Biochemist: A helical tyrosine sits amid the site this antibody Fv faces on a protein adenylyltransferase.
The target reads: MKFGIDDLKLKSIVDVIKKYSVEKAVIFGSRARGDYKKTSDIDIAIYSKELNDKELNLLTNELYELDIIYKIDLLEYYRLSKNSLKEKIELEGIRIV
The starting Fv reads: VH: QVQLQQSDAELVKPGASVKISCKASGYTSPDYIIHWAKQKPEQGLEWIGYIYTGEGYTKYNEKFKGKATLTADKSSSTAYMQLNSLTSEDSAVYFCKRKGYAHWGQGTTLTVSS VL: DIQMTQSPASLSVSVGETVTITCRASENIKGVLAWYQQKQGKSPQLLVYAASALEDGVPSRFSGSGSGTQYSLKINSLQSEDFGSYYCQHMDNNILTFGGGTRLEIK

Co-folded model of the target and the binder:
């Protein structure tokens, strides 16, 4: 069990992301730092310059429909405007794809 | 094929309790989320809550706390909803739905006769 | 608490016409919206997910669109089998929120 996520559930997240053209994906935030609570969100950043808005929406909806009780917060790295958030993702991110 | 089969229609008296079942078949995943919803003809669909079968974790719409109790039996792949202290306002069709799948259970009609 | 306001509540239209049903969310729901059709006495059936993705087997005369807080289901060239009720649904943190529904009656 990594990030406090059941191995099968983590695999399902990875498998969904791999269906799309993504350079890499990381978990960041409390689950990457290790200070998460049981019900903490799963913060994911994907790196992809190729996904269009429709594909990003499909990816987001597929992740939201997984049999996971925790909220998944998905961000696309190159679309972020705040440098502080980009820096946090780079600092904390642990690669899963 | 994933299918959800609900228990038969119920006719019950006010003040009674009822337990509606939702049996899942065709699944390979051991742990999943089952949502429940209520539908009266004039009110549309109302979300009641869900159960996660892995740990029995539940979340309820505040309106249904104390009215509905969600449970699951993993060995039989069956989720249950118990409705307590029934009144005519509880007469409705109740649906279960697996998260992430397109179709719902067939519905269970509950009639609370005065 | 996200609210979904669906309109119209009912419509009476003729076969061959085009129908648009709308759902307005109280806040940005980022395209996390599904549309269901429900025939009388039956369970809801998925038409559209992710705001605009058509479920397999659903006729191409159905289409979903929208972003942010405003979403629509369009039915082109209405057929007699399209009468029934339609619902939008949003999900956030495993909480389901349904629109009030639209009853579509065929003249």
């Amino acid at each position: 069990m990594k990030f406090g996520i059941d191995d099968l559930k983590l695999k399902s997240i990875v498998d969904v992301i791999k269906k799309y053209s993504v350079e890499k994906a990381v978990i960041f935030g409390s689950r990457a730092r290790g200070d998460y609570k049981k019900t903490s969100d799963i913060d994911i950043a994907i790196y992809s310059k190729e996904l269009n808005d429709k594909e990003l929406n499909l990816l987001t909806n597929e992740l939201y429909e997984l049999d996971i009780i925790y909220k998944i917060d998905l961000l696309e790295y190159y679309r972020l405007s705040k440098n502080s958030l980009k820096e946090k993702i780079e600092l904390e991110g642990i690669r899963i794809v | 094929q994933v299918q959800l089969q609900q228990s038969d229609a119920e006719l019950v008296k006010p003040g009674a309790s009822v337990k509606i079942s939702c049996k899942a078949s065709g699944y390979t995943s051991p742990d999943y989320i089952i949502h429940w919803a209520k539908q009266k003809p004039e009110q549309g669909l109302e979300w009641i809550g869900y159960i996660y079968t892995g740990e029995g974790y539940t979340k309820y719409n505040e309106k249904f706390k104390g009215k509905a109790t969600l449970t699951a039996d993993k060995s039989s792949s069956t989720a249950y909803m118990q409705l307590n202290s029934l009144t005519s306002e509880d007469s409705a069709v109740y649906f279960c739905k697996r998260k992430g799948y397109a179709h719902w259970g067939q519905g269970t009609t509950l009639t609370v006769s005065s | 608490d996200i609210q979904m306001t669906q309109s119209p509540a009912s419509l009476s239209v003729s076969v061959g016409e085009t129908v648009t049903i709308t759902c307005r969310a109280s806040e940005n729901i980022k395209g996390v919206l599904a549309w269901y059709q429900q025939k009388q006495g039956k369970s809801p059936q998925l038409l559209v997910y992710a705001a605009s993705a058509l479920e397999d087997g659903v006729p191409s005369r159905f289409s979903g669109s929208g972003s942010g807080t405003q979403y629509s289901l369009k039915i082109n060239s209405l057929q007699s089998e399209d009468f029934g009720s339609y619902y939008c649904q949003h999900m956030d943190n495993n909480i389901l929120t349904f629109g009030g529904g639209t009853r579509l009656e065929i003249k």

Structural biologist: That is Y64, followed by E65 and a loop carrying D67 and I69. Binder residues take H: or L: for heavy or light chain, numbered sequentially, and target residues have no prefix. Every structure and outcome here is computed, not measured.

Biochemist: Consider L:E55→K. Does it raise, lower or preserve predicted binding?

Structural biologist: Raises it, so this mutant becomes the incumbent. Neither side chain at this CDR-L2 position steadily touches the target, and H:D31 loses its backbone hydrogen bond to K9. The contacts don't explain the gain.

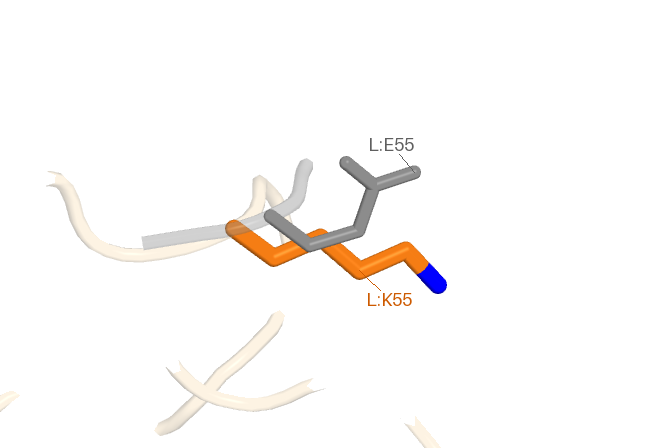
L:E55→K, with no target residue near enough to draw; close-ups show old side chains gray, new ones orange and target residues blue. The close-ups each come from a single predicted structure, whose polar contacts are dashed; the discussion ignores those that don't recur across predictions.

Biochemist: Is H:K99→E + L:N93→P + L:N94→L a stronger predicted binder than the incumbent?

Structural biologist: No, far weaker. In CDR-H3, H:K99 donates hydrogen bonds to the backbone of Y64, L66 and I68; glutamate cannot, and brings negative charge near D67. In CDR-L3, proline adds contact with Y64, but leucine forfeits backbone bonds to I68 and I69. Either polar loss could matter.

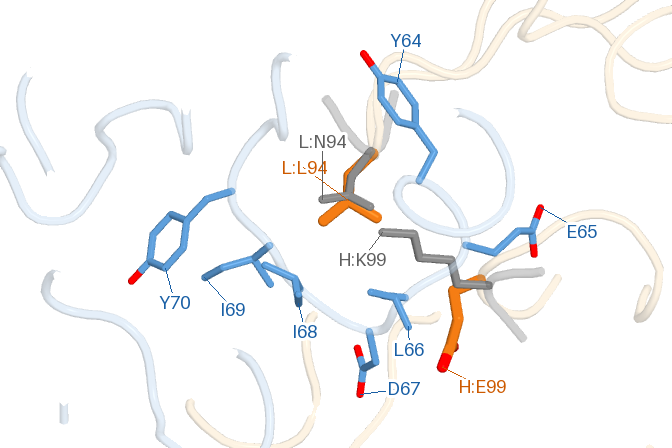
H:K99→E and L:N94→L beside target residues Y64 through Y70.

Biochemist: Does H:D31→T + H:Y32→L do anything to predicted binding?

Structural biologist: Yes, it weakens it. These CDR-H1 positions only graze the target before and after. Elsewhere, H:Y52 leaves K9 and H:G100 loses its backbone bond to E65, so the cost may be indirect.

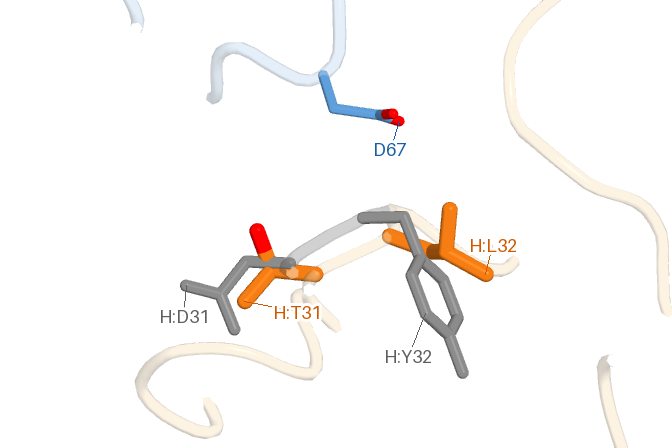
H:D31→T and H:Y32→L with target D67.

Biochemist: What is predicted for H:Y57→P + H:R98→Y + L:Y49→D?

Structural biologist: Decline. Proline in CDR-H2 still meets I69, but replacing H:R98 removes a salt bridge to D67, and the new framework aspartate lies near E65. Both probably suit this acidic patch poorly.

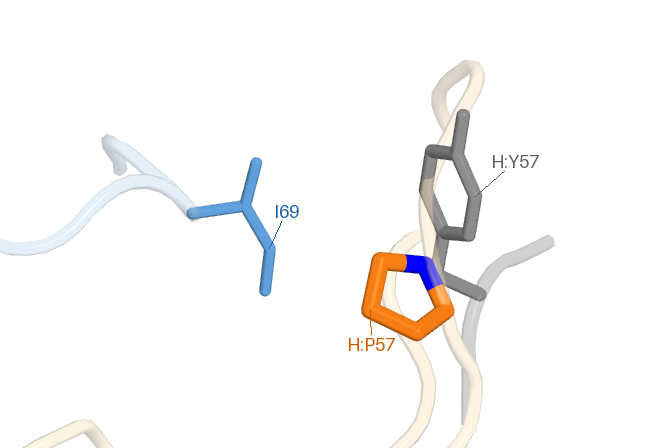
H:Y57→P with target I69, the old binder overlaid on the new pose.

Biochemist: Is H:Y32→H + H:Y52→F + L:A50→T predicted to strengthen or weaken binding?

Structural biologist: To weaken it greatly. In the incumbent, H:Y32 brushes D67, H:Y52 rests against K9 and I69, and L:A50 against L58 and N61. The mutant has no reliable placement, so its contacts offer no explanation.

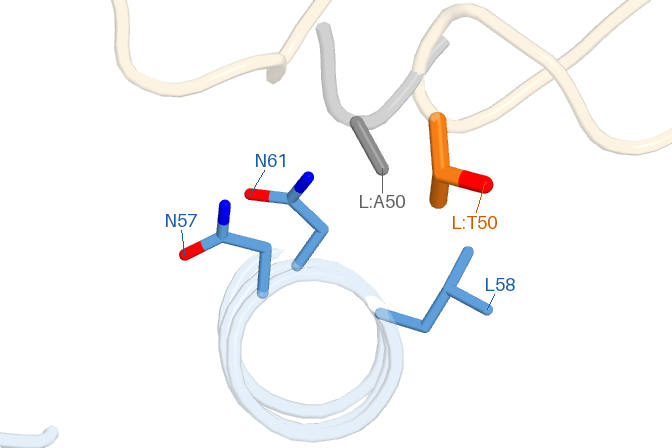
L:A50→T with target N57, L58 and N61.

Biochemist: Take H:G100→S + H:Y101→F. Does predicted binding rise, fall or hold?

Structural biologist: It rises, and both substitutions join the incumbent. Without the hydroxyl, H:101 gives up its hydrogen bond to N61, but stays against E65 and takes over the backbone bond to it from H:100. CDR-H1 also gains contacts with K9 and D67, so the loops may settle better.

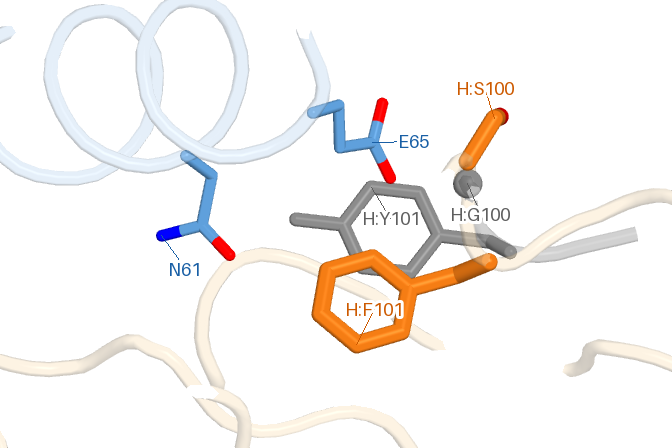
H:G100→S and H:Y101→F with target N61 and E65.

Biochemist: Is H:Y52→E + H:S100→E expected to outbind the incumbent?

Structural biologist: No, it is weaker. H:E52 keeps I69 but loses K9. H:E100 forms hydrogen bonds with D67, yet puts like charges together, while H:F101 lets go of E65. Repulsion may outweigh the new bonds.

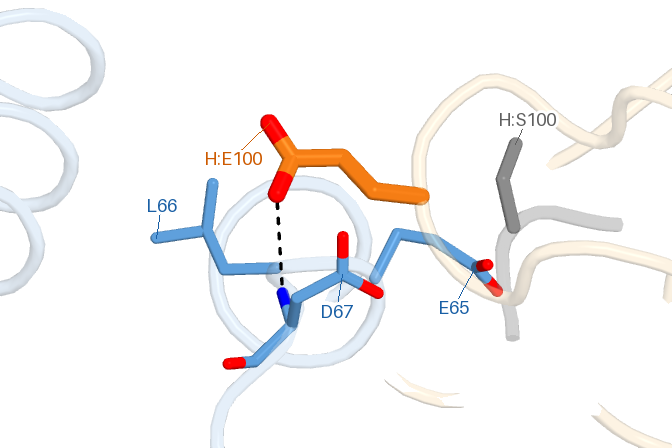
H:S100→E with target E65, L66 and D67.

Biochemist: Does H:Y57→H + L:G31→E change predicted binding at all?

Structural biologist: Yes, for the worse. Histidine still lies against I69. In CDR-L1, glutamate trades glycine's backbone bond to N61 for a bond to N57, and neighboring L:V32 loses N61. A side chain here may disturb the fit along the helix.

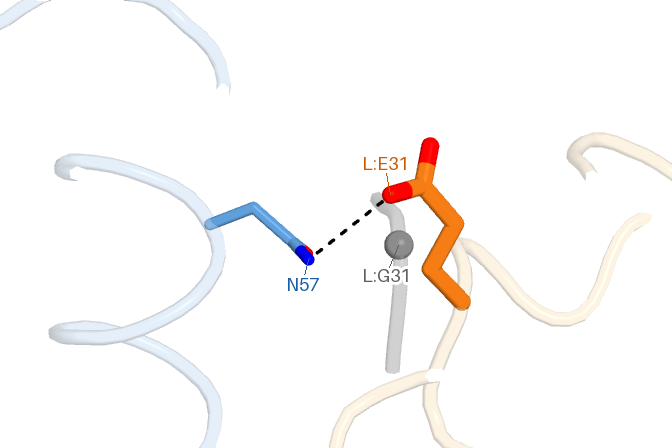
L:G31→E with target N57.

Biochemist: How would you sum up the prediction for H:S29→W + H:D31→K + L:N94→F?

Structural biologist: Steep decline. Tryptophan reaches L8 and K9, and phenylalanine spreads over I68 through K71. But H:31 loses its backbone bond to K9, and L:94 its bonds to the I68 and I69 backbone. Extra bulk seems a poor substitute for those polar partners.

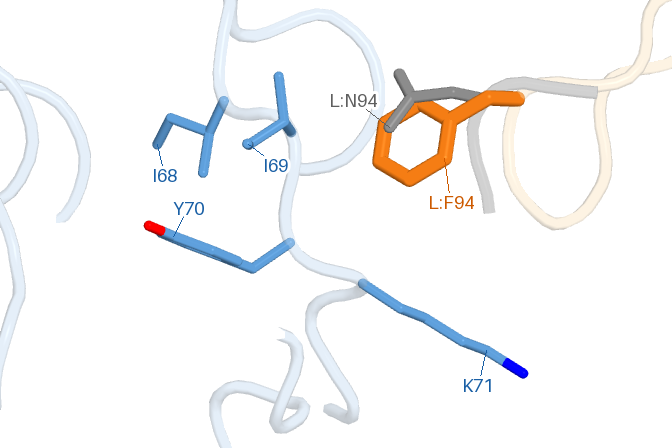
L:N94→F with target I68, I69, Y70 and K71.

Biochemist: Should H:Y32→H + L:A50→Y + L:M91→R strengthen or weaken binding in the model?

Structural biologist: It weakens it sharply, despite attractive new contacts. L:R91 bonds to the Y64 backbone and forms a salt bridge with E65, which L:Y50 also engages. However, alanine's fit against N57 and L58 goes, and H:32 retreats from D67. Crowding at the helix is one possibility.

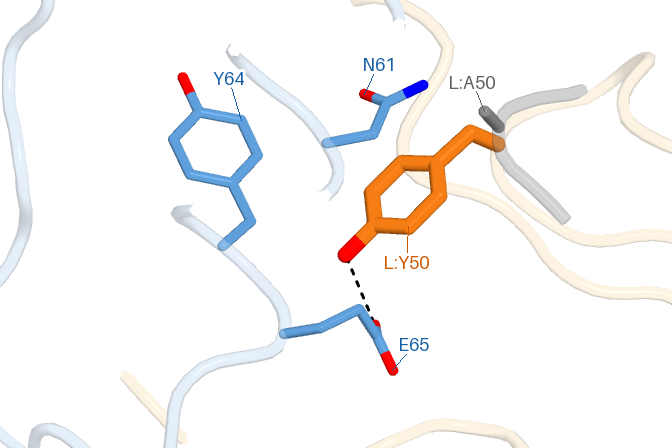
L:A50→Y with target N61, Y64 and E65, the old binder overlaid on the new pose.

Biochemist: Consider H:K99→R + H:F101→Y + L:A53→N. Is predicted binding raised, lowered or preserved?

Structural biologist: Lowered substantially. Arginine keeps the charge and the backbone bonds to Y64 and L66, but misses I68, perhaps because its broad tip fits less well. H:101 cedes its backbone bond with E65 to H:S100, while L:N53 gains contact with L58. No single cause is isolated.

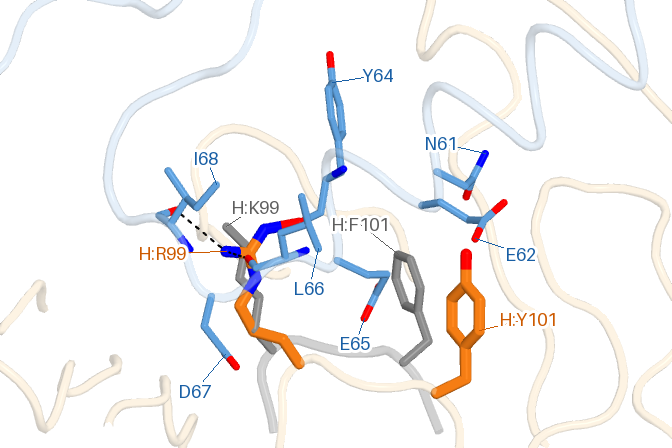
H:K99→R and H:F101→Y with target N61, E62 and Y64 through I68.

Biochemist: Is H:S100→Q + L:L33→Y + L:M91→Q predicted to be stronger than the incumbent?

Structural biologist: Yes, stronger, and all three carry forward. Where serine only skims E65, H:Q100 lies against it, bonds to it through the backbone and hydrogen-bonds to N61. A neutral amide plausibly suits this polar, acidic surface. L:Q91 keeps methionine's contact with Y64, and L:Y33 has no steady partner, but the credit can't be divided.

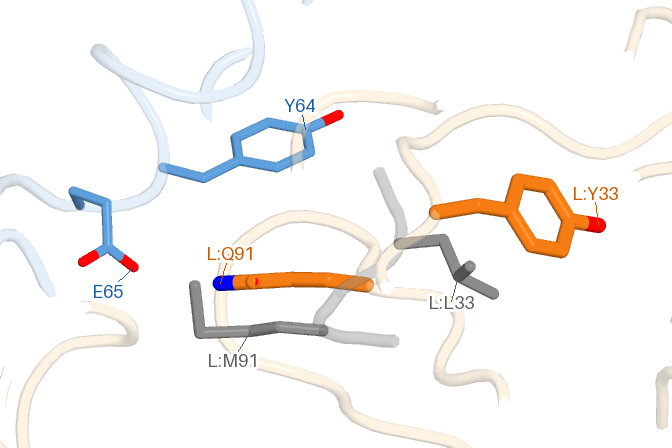
L:M91→Q and L:L33→Y with target Y64 and E65.

Biochemist: Does H:Y57→K + H:Q100→Y + L:A50→L affect predicted binding?

Structural biologist: Yes, it weakens it greatly. The pose shifts: lysine abandons I69, tyrosine meets Y64 in place of glutamine's bonds to N61 and E65, and leucine leaves L58 and N61 for T60 and Y64. The larger residues may not fit the earlier arrangement.

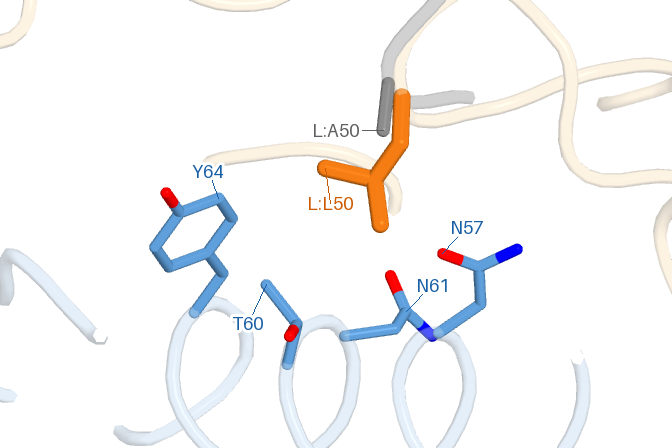
L:A50→L with target N57, T60, N61 and Y64, the old binder overlaid on the new pose.

Biochemist: What is the predicted effect of H:Y32→P + H:Y52→H?

Structural biologist: None. The result is about level, so the incumbent stays. H:32 barely reaches D67 either way. Histidine keeps I69 and swaps tyrosine's hydrogen bond with K9 for one to the D67 backbone, possibly an even trade.

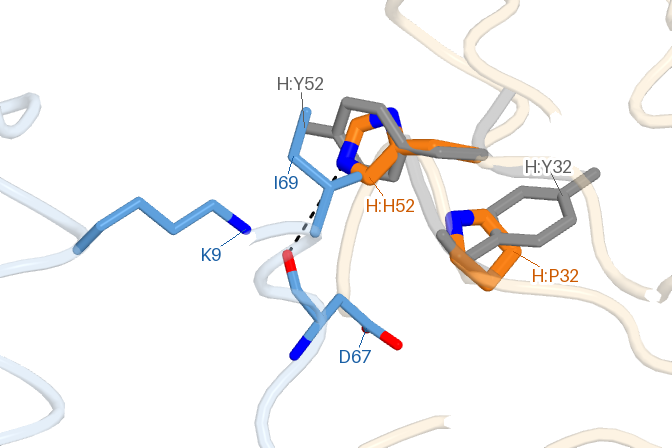
H:Y32→P and H:Y52→H with target K9, D67 and I69.

Biochemist: Is L:V32→S predicted to strengthen or weaken binding?

Structural biologist: To weaken it. Valine nestles against N57, T60, N61 and Y64, whereas serine keeps only N61. H:Q100 also loses its bonds to N61 and E65. This lone substitution suggests that valine's branched, nonpolar shape helps seat both chains on the helix.

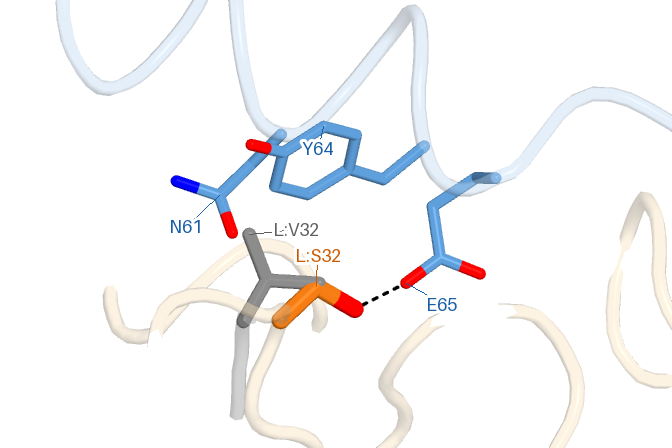
L:V32→S with target N61, Y64 and E65, the old binder overlaid on the new pose.

Biochemist: Which design comes out best overall?

Structural biologist: The one carrying H:G100→Q + H:Y101→F + L:L33→Y + L:E55→K + L:M91→Q. It is predicted to bind far better than the start, with a confidently modelled interface.
Its sequence is: VH: QVQLQQSDAELVKPGASVKISCKASGYTSPDYIIHWAKQKPEQGLEWIGYIYTGEGYTKYNEKFKGKATLTADKSSSTAYMQLNSLTSEDSAVYFCKRKQFAHWGQGTTLTVSS VL: DIQMTQSPASLSVSVGETVTITCRASENIKGVYAWYQQKQGKSPQLLVYAASALKDGVPSRFSGSGSGTQYSLKINSLQSEDFGSYYCQHQDNNILTFGGGTRLEIK

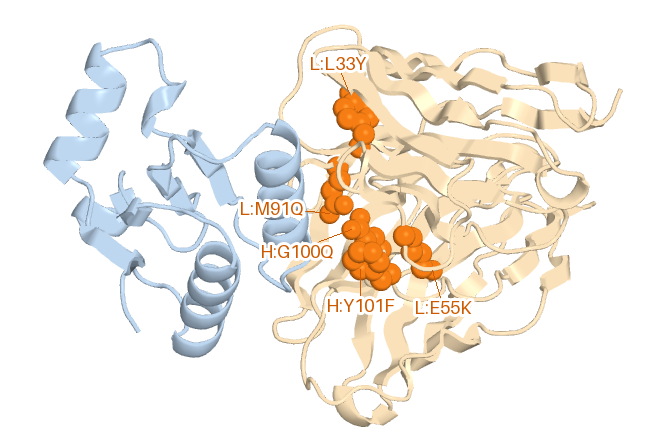
The final complex, target pale blue and binder pale orange, with side chains that differ from the start as orange spheres.

Biochemist: So what does this target want from a binder?

Structural biologist: On the helix from N57 to E65, the predictions favor compact nonpolar residues, valine at L:32 and alanine at L:50, with neutral glutamines at H:100 for N61 and E65 and at L:91 against Y64. On the loop, they favor H:R98 paired with D67, rings at H:52 and H:57 against I69, and asparagines at L:93 and L:94 bonding to the target backbone. Both replacements of H:K99 come in much poorer mutants, although its contacts are not prominent in the final model.

They disfavor acids near E65 or D67, larger residues at L:50, hydrophobic ones at L:94, and serine at L:32. Only that last warning rests on a single substitution; the others are inferred from combinations.